The target is single-stranded DNA-binding protein from Bacteroidia.

Target sequence: MSVNKVILIGNVGQDPRVKYFDTGSAVATFPLATTDRGYTLANGTQIPERTEWHNIVASNRLAEIVDKYVHKGDKLYLEGKIRTRSYSDQSGAMRYITEIFVDNMEMLSPKGANTGAGAPQPSATQAQQPQQMQQPQQPQQQAQPSQAQPIQDNPADDLPF

Starting minibinder sequence: SSSFDLSGLSPRARALFEEYLRRMERLKNSPDPADAFSDLYEEFMEEAADMGEEEYFELMAFFMDAMFEFFEELERRRRS

Folding the sequences together gives this model.
Amino acid sequence: MSVNKVILIGNVGQDPRVKYFDTGSAVATFPLATTDRGYTLANGTQIPERTEWHNIVASNRLAEIVDKYVHKGDKLYLEGKIRTRSYSDQSGAMRYITEIFVDNMEMLSPKGANTGAGAPQPSATQAQQPQQMQQPQQPQQQAQPSQAQPIQDNPADDLPF
Amino acid sequence: SSSFDLSGLSPRARALFEEYLRRMERLKNSPDPADAFSDLYEEFMEEAADMGEEEYFELMAFFMDAMFEFFEELERRRRS
């Protein structure tokens, strides 16, 4: 019996790049950073903070979710599998790349601010609200608590060993 | 073990990757390398956008590895 399971909580290091291909497939890639905090040992030795980088790959439906909802700085929970590949670098030395292929993802950051409705600049210096239709646009609507983003994968029976 | 080498990339893709390796190396000595890296990352992604699917992901894997080395070196310099 074998287990290949990775569980990460970290911050997105750069905006994800999502590419849609003519075959209908989609793939997202982005770096995720996990950080071990620094601390001081009992003998006074200081151990510095350390950051580990992870190459995250998401496919198809997860890639579309990443495209819509994931940005640099966001905090994510990820479950996935390790795959390691090798290549030769420019000097001919063998190098290895480890990728995390995502099975499940949850957003841990607050939902990103909606900036699509750029505030009209009413030239506040000259427009003392010239006639903003102050229609009562926020009637008391109940219950719009659905801030969770749709995460495609469902809580499968993950059993870490 | 599965491996890939640069010979699977077009000459244009190899040249692109090598150019960005050189730019990363120079960036390490700039006044604020981590901040400037975001622009380099975006520029690379724009230039890689017209690659085919397999070549794009191999090129991205090379770039991610180089980026991880870049940030590890910056962290070592900060601690020294």
């Amino acid at each position: 019996m074998s287990v290949n399971k990775v569980i990460l909580i970290g911050n997105v290091g750069q905006d994800p790049r999502v590419k849609y291909f003519d075959t209908g497939s989609a793939v997202a890639t982005f770096p995720l950073a996990t950080t071990d905090r620094g601390y001081t040992l009992a003998n006074g030795t200081q151990i510095p903070e350390r950051t580990e980088w992870h190459n995250i790959v998401a496919s198809n439906r997860l890639a579309e979710i990443v495209d819509k909802y994931v940005h640099k700085g966001d905090k994510l929970y990820l479950e996935g599998k390790i795959r390691t590949r090798s290549y030769s670098d420019q000097s001919g030395a063998m190098r290895y790349i480890t990728e995390i292929f995502v099975d499940n993802m949850e957003m841990l950051s607050p939902k990103g601010a909606n900036t699509g409705a750029g505030a009209p600049q009413p030239s506040a210096t000259q427009a003392q609200q010239p006639q903003q239709m102050q229609q009562p646009q926020q009637p008391q609507q109940q219950a719009q608590p659905s801030q969770a983003q749709p995460i495609q994968d469902n809580p499968a029976d993950d059993l870490p060993f | 073990s599965s491996s890939f080498d640069l010979s699977g990339l077009s000459p244009r893709a190899r040249a692109l990757f090598e150019e960005y390796l050189r730019r990363m190396e120079r960036l390490k000595n700039s006044p604020d390398p981590a901040d400037a890296f975001s622009d380099l990352y975006e520029e690379f992604m724009e230039e890689a956008a017209d690659m085919g699917e397999e070549e794009y992901f191999e090129l991205m894997a090379f770039f991610m590895d180089a980026m991880f080395e870049f940030f590890e070196e910056l962290e070592r310099r900060r601690r020294s």

Nothing here was measured: all structures and effects on binding are computed predictions.

With Y41W+E42N+F68R, the binder is predicted to bind the target more tightly than the starting design does. Trp41 keeps the tyrosine's hydrogen bond to the backbone of target Asp15 and lies against target Gln14 and Pro31. Asn42 removes a negative charge beside that same aspartate. Arg68 still rests on target Trp53, though near the like charge of target Arg95. The broader ring and the neutral amide may both help, but their effects are not separated. This design becomes the template, the best so far and the base for further swaps.

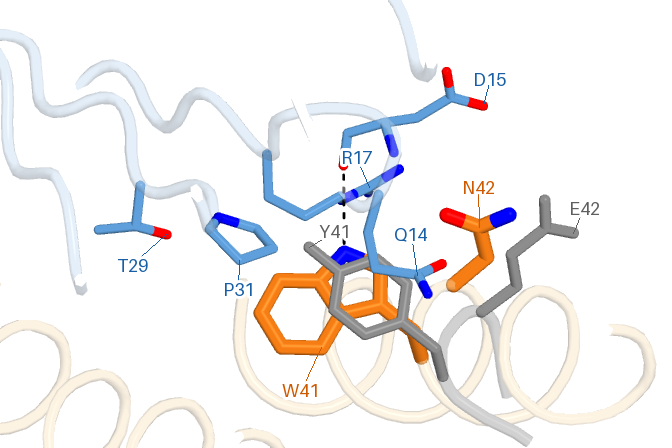
Y41W+E42N near target Gln14, Asp15, Arg17 and Pro31, with old side chains in gray, new ones in orange and target residues in blue. Each close-up shows one of several predicted models, with close polar atoms joined by dashes; some don't hold up in repeat predictions, and the text doesn't count them.

The template receives F71M, and the computed outcome is an improvement. Like the phenylalanine, Met71 leans on target Trp53, while binder Trp41 picks up target Phe30. A flexible side chain may settle more easily against the target's indole ring. The swap is kept.

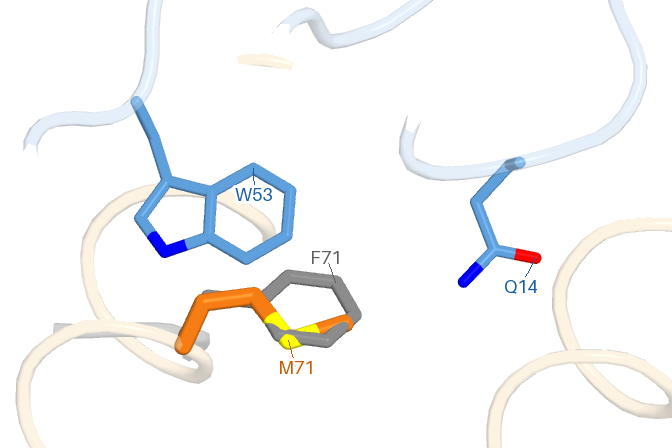
F71M, shown with target Trp53 and Gln14.

With R14F+E53P+D65N, predicted affinity falls sharply. In the template, Glu53 touches target Phe21 and hydrogen-bonds to target Ser25, Asp65 forms a salt bridge with target Arg95, and Arg14 only grazes the target. The new design cannot be placed reliably, so its contacts are unknown. A proline disturbing the binder's third helix is one possible cause.

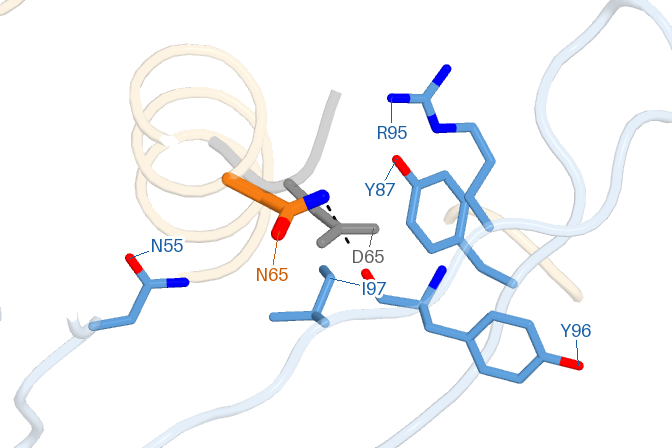
D65N among target Tyr87, Arg95 and Ile97.

It seems that R14K+W41M+N42F+E46D, placed in the template, is strongly unfavorable to modelled binding. No dependable arrangement of the complex emerges. Of the replaced residues, only Trp41 has substantial contacts, covering target Gln14, Phe30 and Pro31. Losing its ring is the likeliest cause, though the other swaps may contribute.

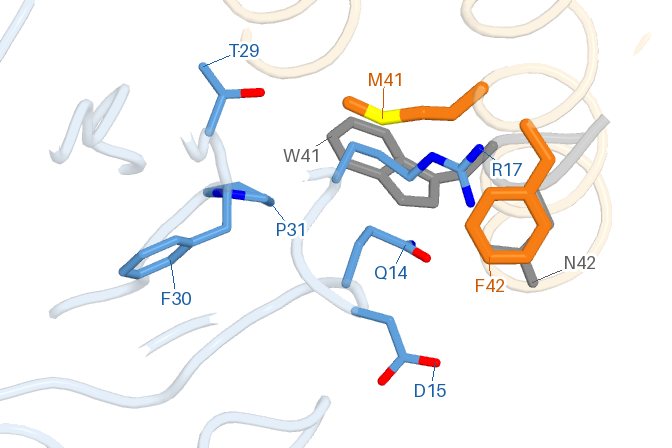
W41M+N42F beside target Gln14, Arg17, Phe30 and Pro31.

With R14L+A61E+R68S, the binder is expected to bind far less tightly. Its position on the target becomes uncertain. Glu61 puts a charge where a small alanine sat against target Ile97, and Ser68 is probably too short to cover target Trp53 as arginine did. Either could be costly, and an effect of replacing binder Arg14 cannot be excluded.

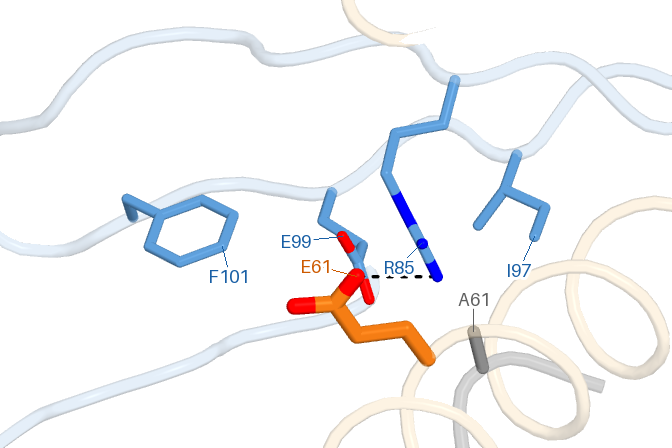
A61E with target Arg85, Ile97, Glu99 and Phe101.

The swap E53Y is made, and predicted binding declines. Tyr53 keeps the contact with target Phe21 and reaches target Val27 and Phe161, but gives up the glutamate's hydrogen bond to target Ser25. Touching more of the target is no benefit here; the position may prefer a smaller or acidic side chain. Glu53 stays.

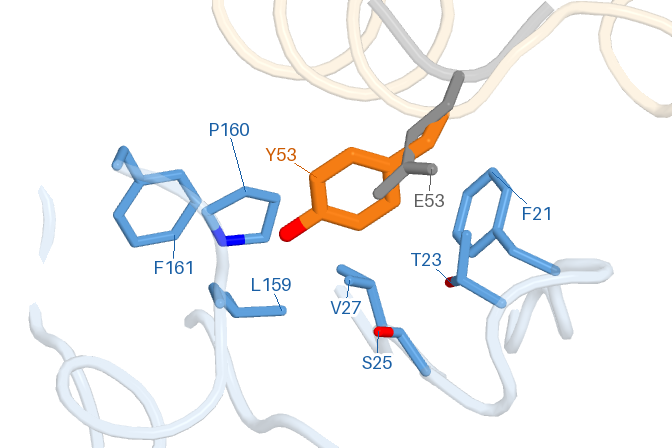
E53Y near target Phe21, Ser25, Val27 and Phe161.

With M45F, computed affinity rises greatly. In the binder's second helix, Met45 lay against target Arg17, and Phe45 spans both that arginine and target Thr29. Binder Tyr56 also gains target Val27, and binder Met60 gains target Val27 and Val57. The flat, rigid ring plausibly suits the arginine and helps seat both helices on the target's sheet. Phe45 joins the template.

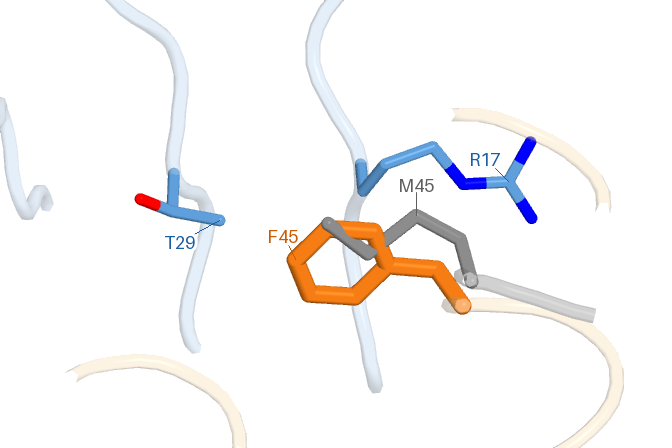
M45F beside target Arg17 and Thr29.

In the template, F4W+F57M+R78K seems inconsequential for predicted binding. Trp4 reaches target Arg95, which the phenylalanine only brushed, and Met57 still meets target Val27. Lys78 drops the salt bridge to target Glu49, and binder Met60 and Ala61 lose some packing. Gains and losses may cancel, and the swaps are not kept.

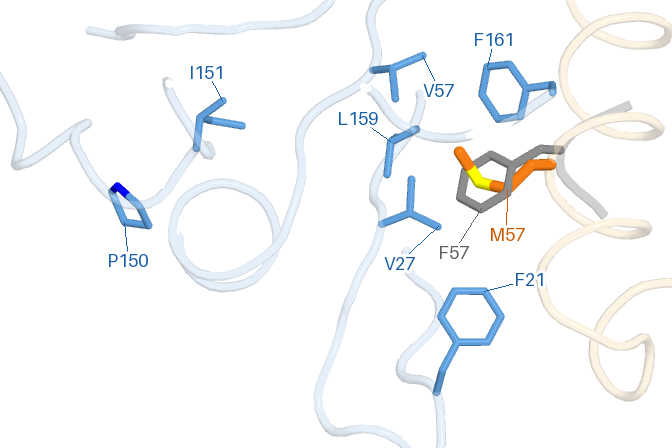
F57M with target Phe21, Val27 and Val57.

With S38T, the binder is predicted to bind about as tightly. Either hydroxyl hydrogen-bonds to target Gln14 and Lys72, so the extra methyl appears to add little. Neighboring binder Phe37 loses touch with target Gln14 at no evident cost. Ser38 stays.

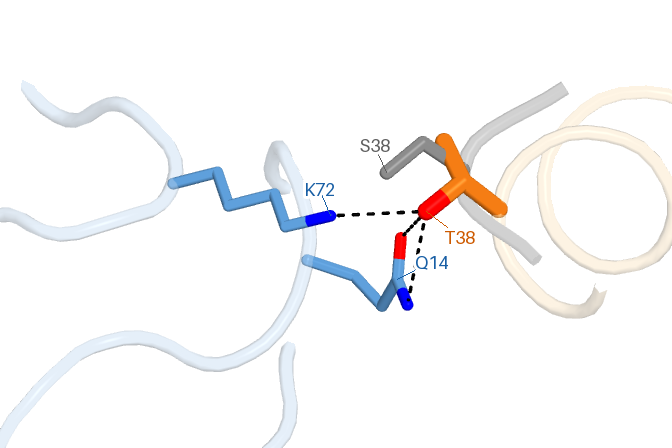
S38T next to target Gln14 and Lys72.

The template receives M64Y, and the modelled outcome is a decline. Met64 nestles among target Phe30, Pro31 and Asn55. Tyr64 adds hydrogen bonds to the backbone of target Trp53, His54 and Asn55, but leaves target Phe30. Those bonds apparently do not make up for a poorer fit of the stiff ring.

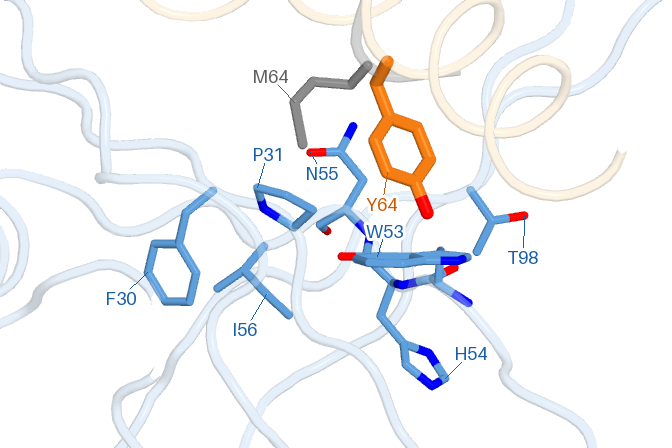
M64Y among target Phe30, Pro31, Trp53, His54 and Asn55.

With Y56K, expected affinity falls steeply. Binder Tyr56 lies across target Lys19, Phe21 and Val27, whereas the lysine design finds no trustworthy placement. The swap removes an aromatic ring from a largely nonpolar patch and would bring a positive charge near target Lys19, both plausible reasons for the loss.

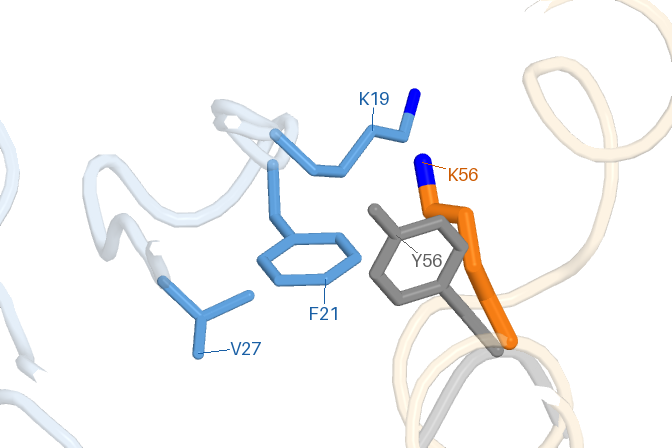
Y56K overlaid on the template's pose, with target Lys19, Phe21 and Val27.

It seems that F45P+F62H+R78Q is unfavorable to computed binding. Pro45 loses the ring's contacts with target Arg17 and Thr29, Gln78 loses the salt bridge to target Glu49, and His62 stays on target Tyr87 and Ile97. The binder shifts, drawing its Tyr56 and Phe57 off target Val27. Given the effect of M45F alone, replacing Phe45 with a helix-breaking residue is the main suspect.

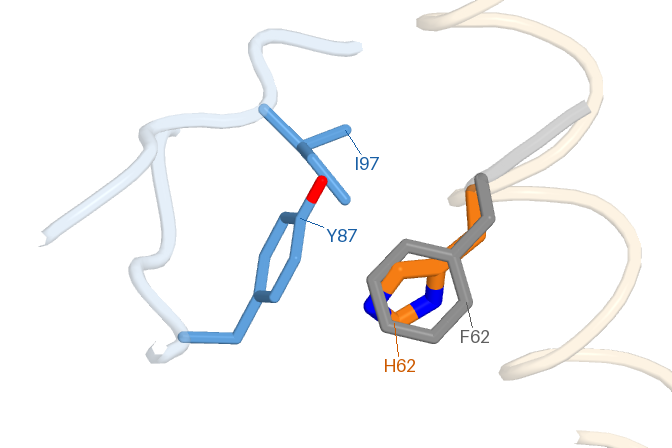
F62H beside target Tyr87 and Ile97.

With D5V+L6Y+F62L+D65N, the binder is predicted to bind more tightly. Leu6 had no lasting contact, but Tyr6 pairs its backbone with that of target Ser88 and rests on target Asp89 and Gln90, as Val5 largely withdraws from this area. Binder Ser2 gains a backbone hydrogen bond with target Ser86. Leu62 keeps target Tyr87 but leaves target Ile97, which Asn65 touches as the aspartate did. Longer pairing along the target's strand may explain the gain, though no swap is isolated. All four enter the template.

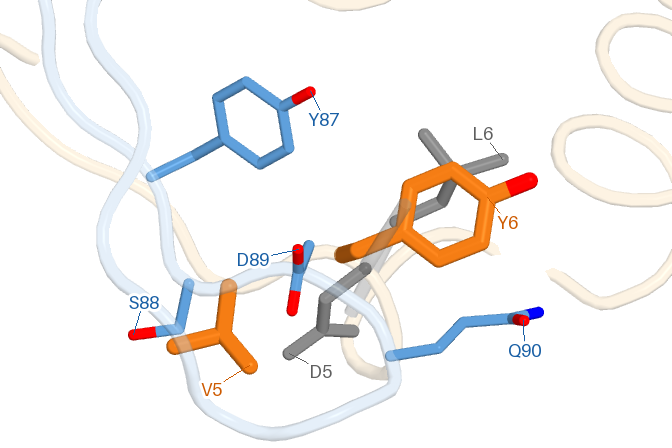
D5V+L6Y along target Tyr87, Ser88, Asp89 and Gln90.

The swap M64L is made, and predicted binding declines. Leu64 meets the same target residues as methionine, but packing elsewhere rearranges: despite some new contacts, binder Phe45 leaves target Thr29, and binder Tyr56 and Met60 leave target Val27. Together with M64Y, this suggests that the site favors a flexible, unbranched chain.

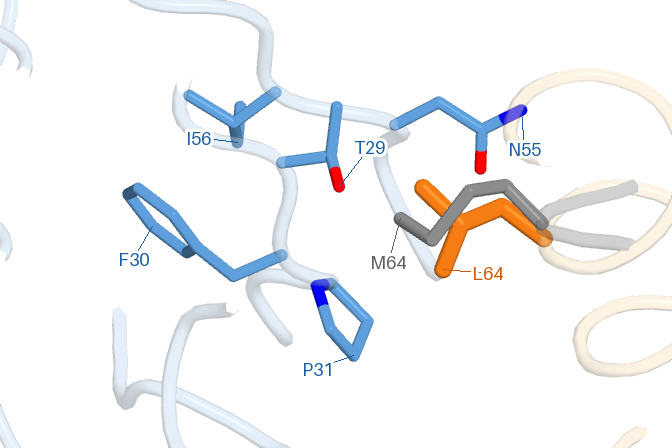
M64L among target Phe30, Pro31 and Asn55.

With A49D, modelled affinity stays about where it was. Asp49 retains the backbone hydrogen bond to target Lys19 and adds a salt bridge with it. Such a pair may gain little when water competes for both charges. Ala49 stays.

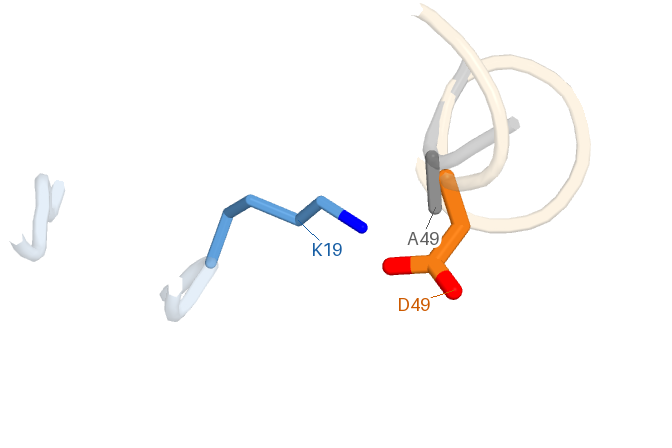
A49D beside target Lys19.

Placed in the template, E53D seems to make little difference to predicted binding. Asp53 still touches target Phe21 and hydrogen-bonds to the backbone of target Asp22, but also nears that residue's negative charge. Contacts elsewhere are both gained and lost, perhaps evening out. The template is unchanged.

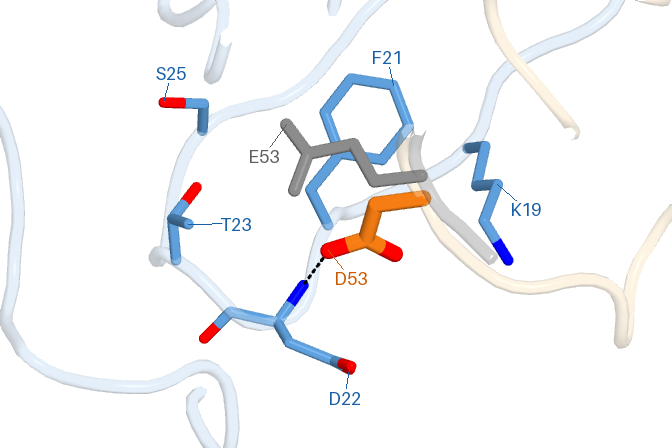
E53D near target Phe21, Asp22 and Ser25.

The best design overall carries D5V+L6Y+Y41W+E42N+M45F+F62L+D65N+F68R+F71M. It is predicted to bind far better than the starting design, and its interface is modelled with confidence.

Final sequence: SSSFVYSGLSPRARALFEEYLRRMERLKNSPDPADAFSDLWNEFFEEAADMGEEEYFELMALFMNAMREFMEELERRRRS

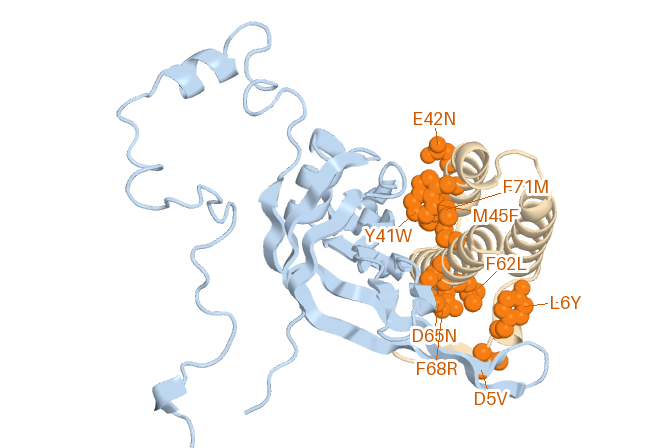
The final complex, with the target in pale blue, the binder in pale orange and side chains that differ from the start as orange spheres.

The predictions favor a binder that covers this target's sheet with aromatic and flexible nonpolar side chains. Single swaps give the clearest evidence: Phe45 over target Arg17 and Thr29, Tyr56 across target Lys19, Phe21 and Val27, Met64 at target Phe30 and Pro31, and Met71 on target Trp53. Combined swaps lend less direct support to Trp41 between target Gln14 and Pro31, a neutral Asn42 near target Asp15, and an N-terminal segment including Tyr6 that pairs with the backbone of target Ser86 and Ser88.

The modelled interface accepts either small hydroxyl residue at binder position 38, alanine or aspartate at 49, and either acid at 53; extra polar contacts are not enough in themselves to improve it. The predictions argue against lysine at 56, tyrosine at 53, and tyrosine or leucine at 64. With less certainty, they also disfavor proline in the contacting helices, loss of the ring at 41, and a charge at 61 facing target Ile97.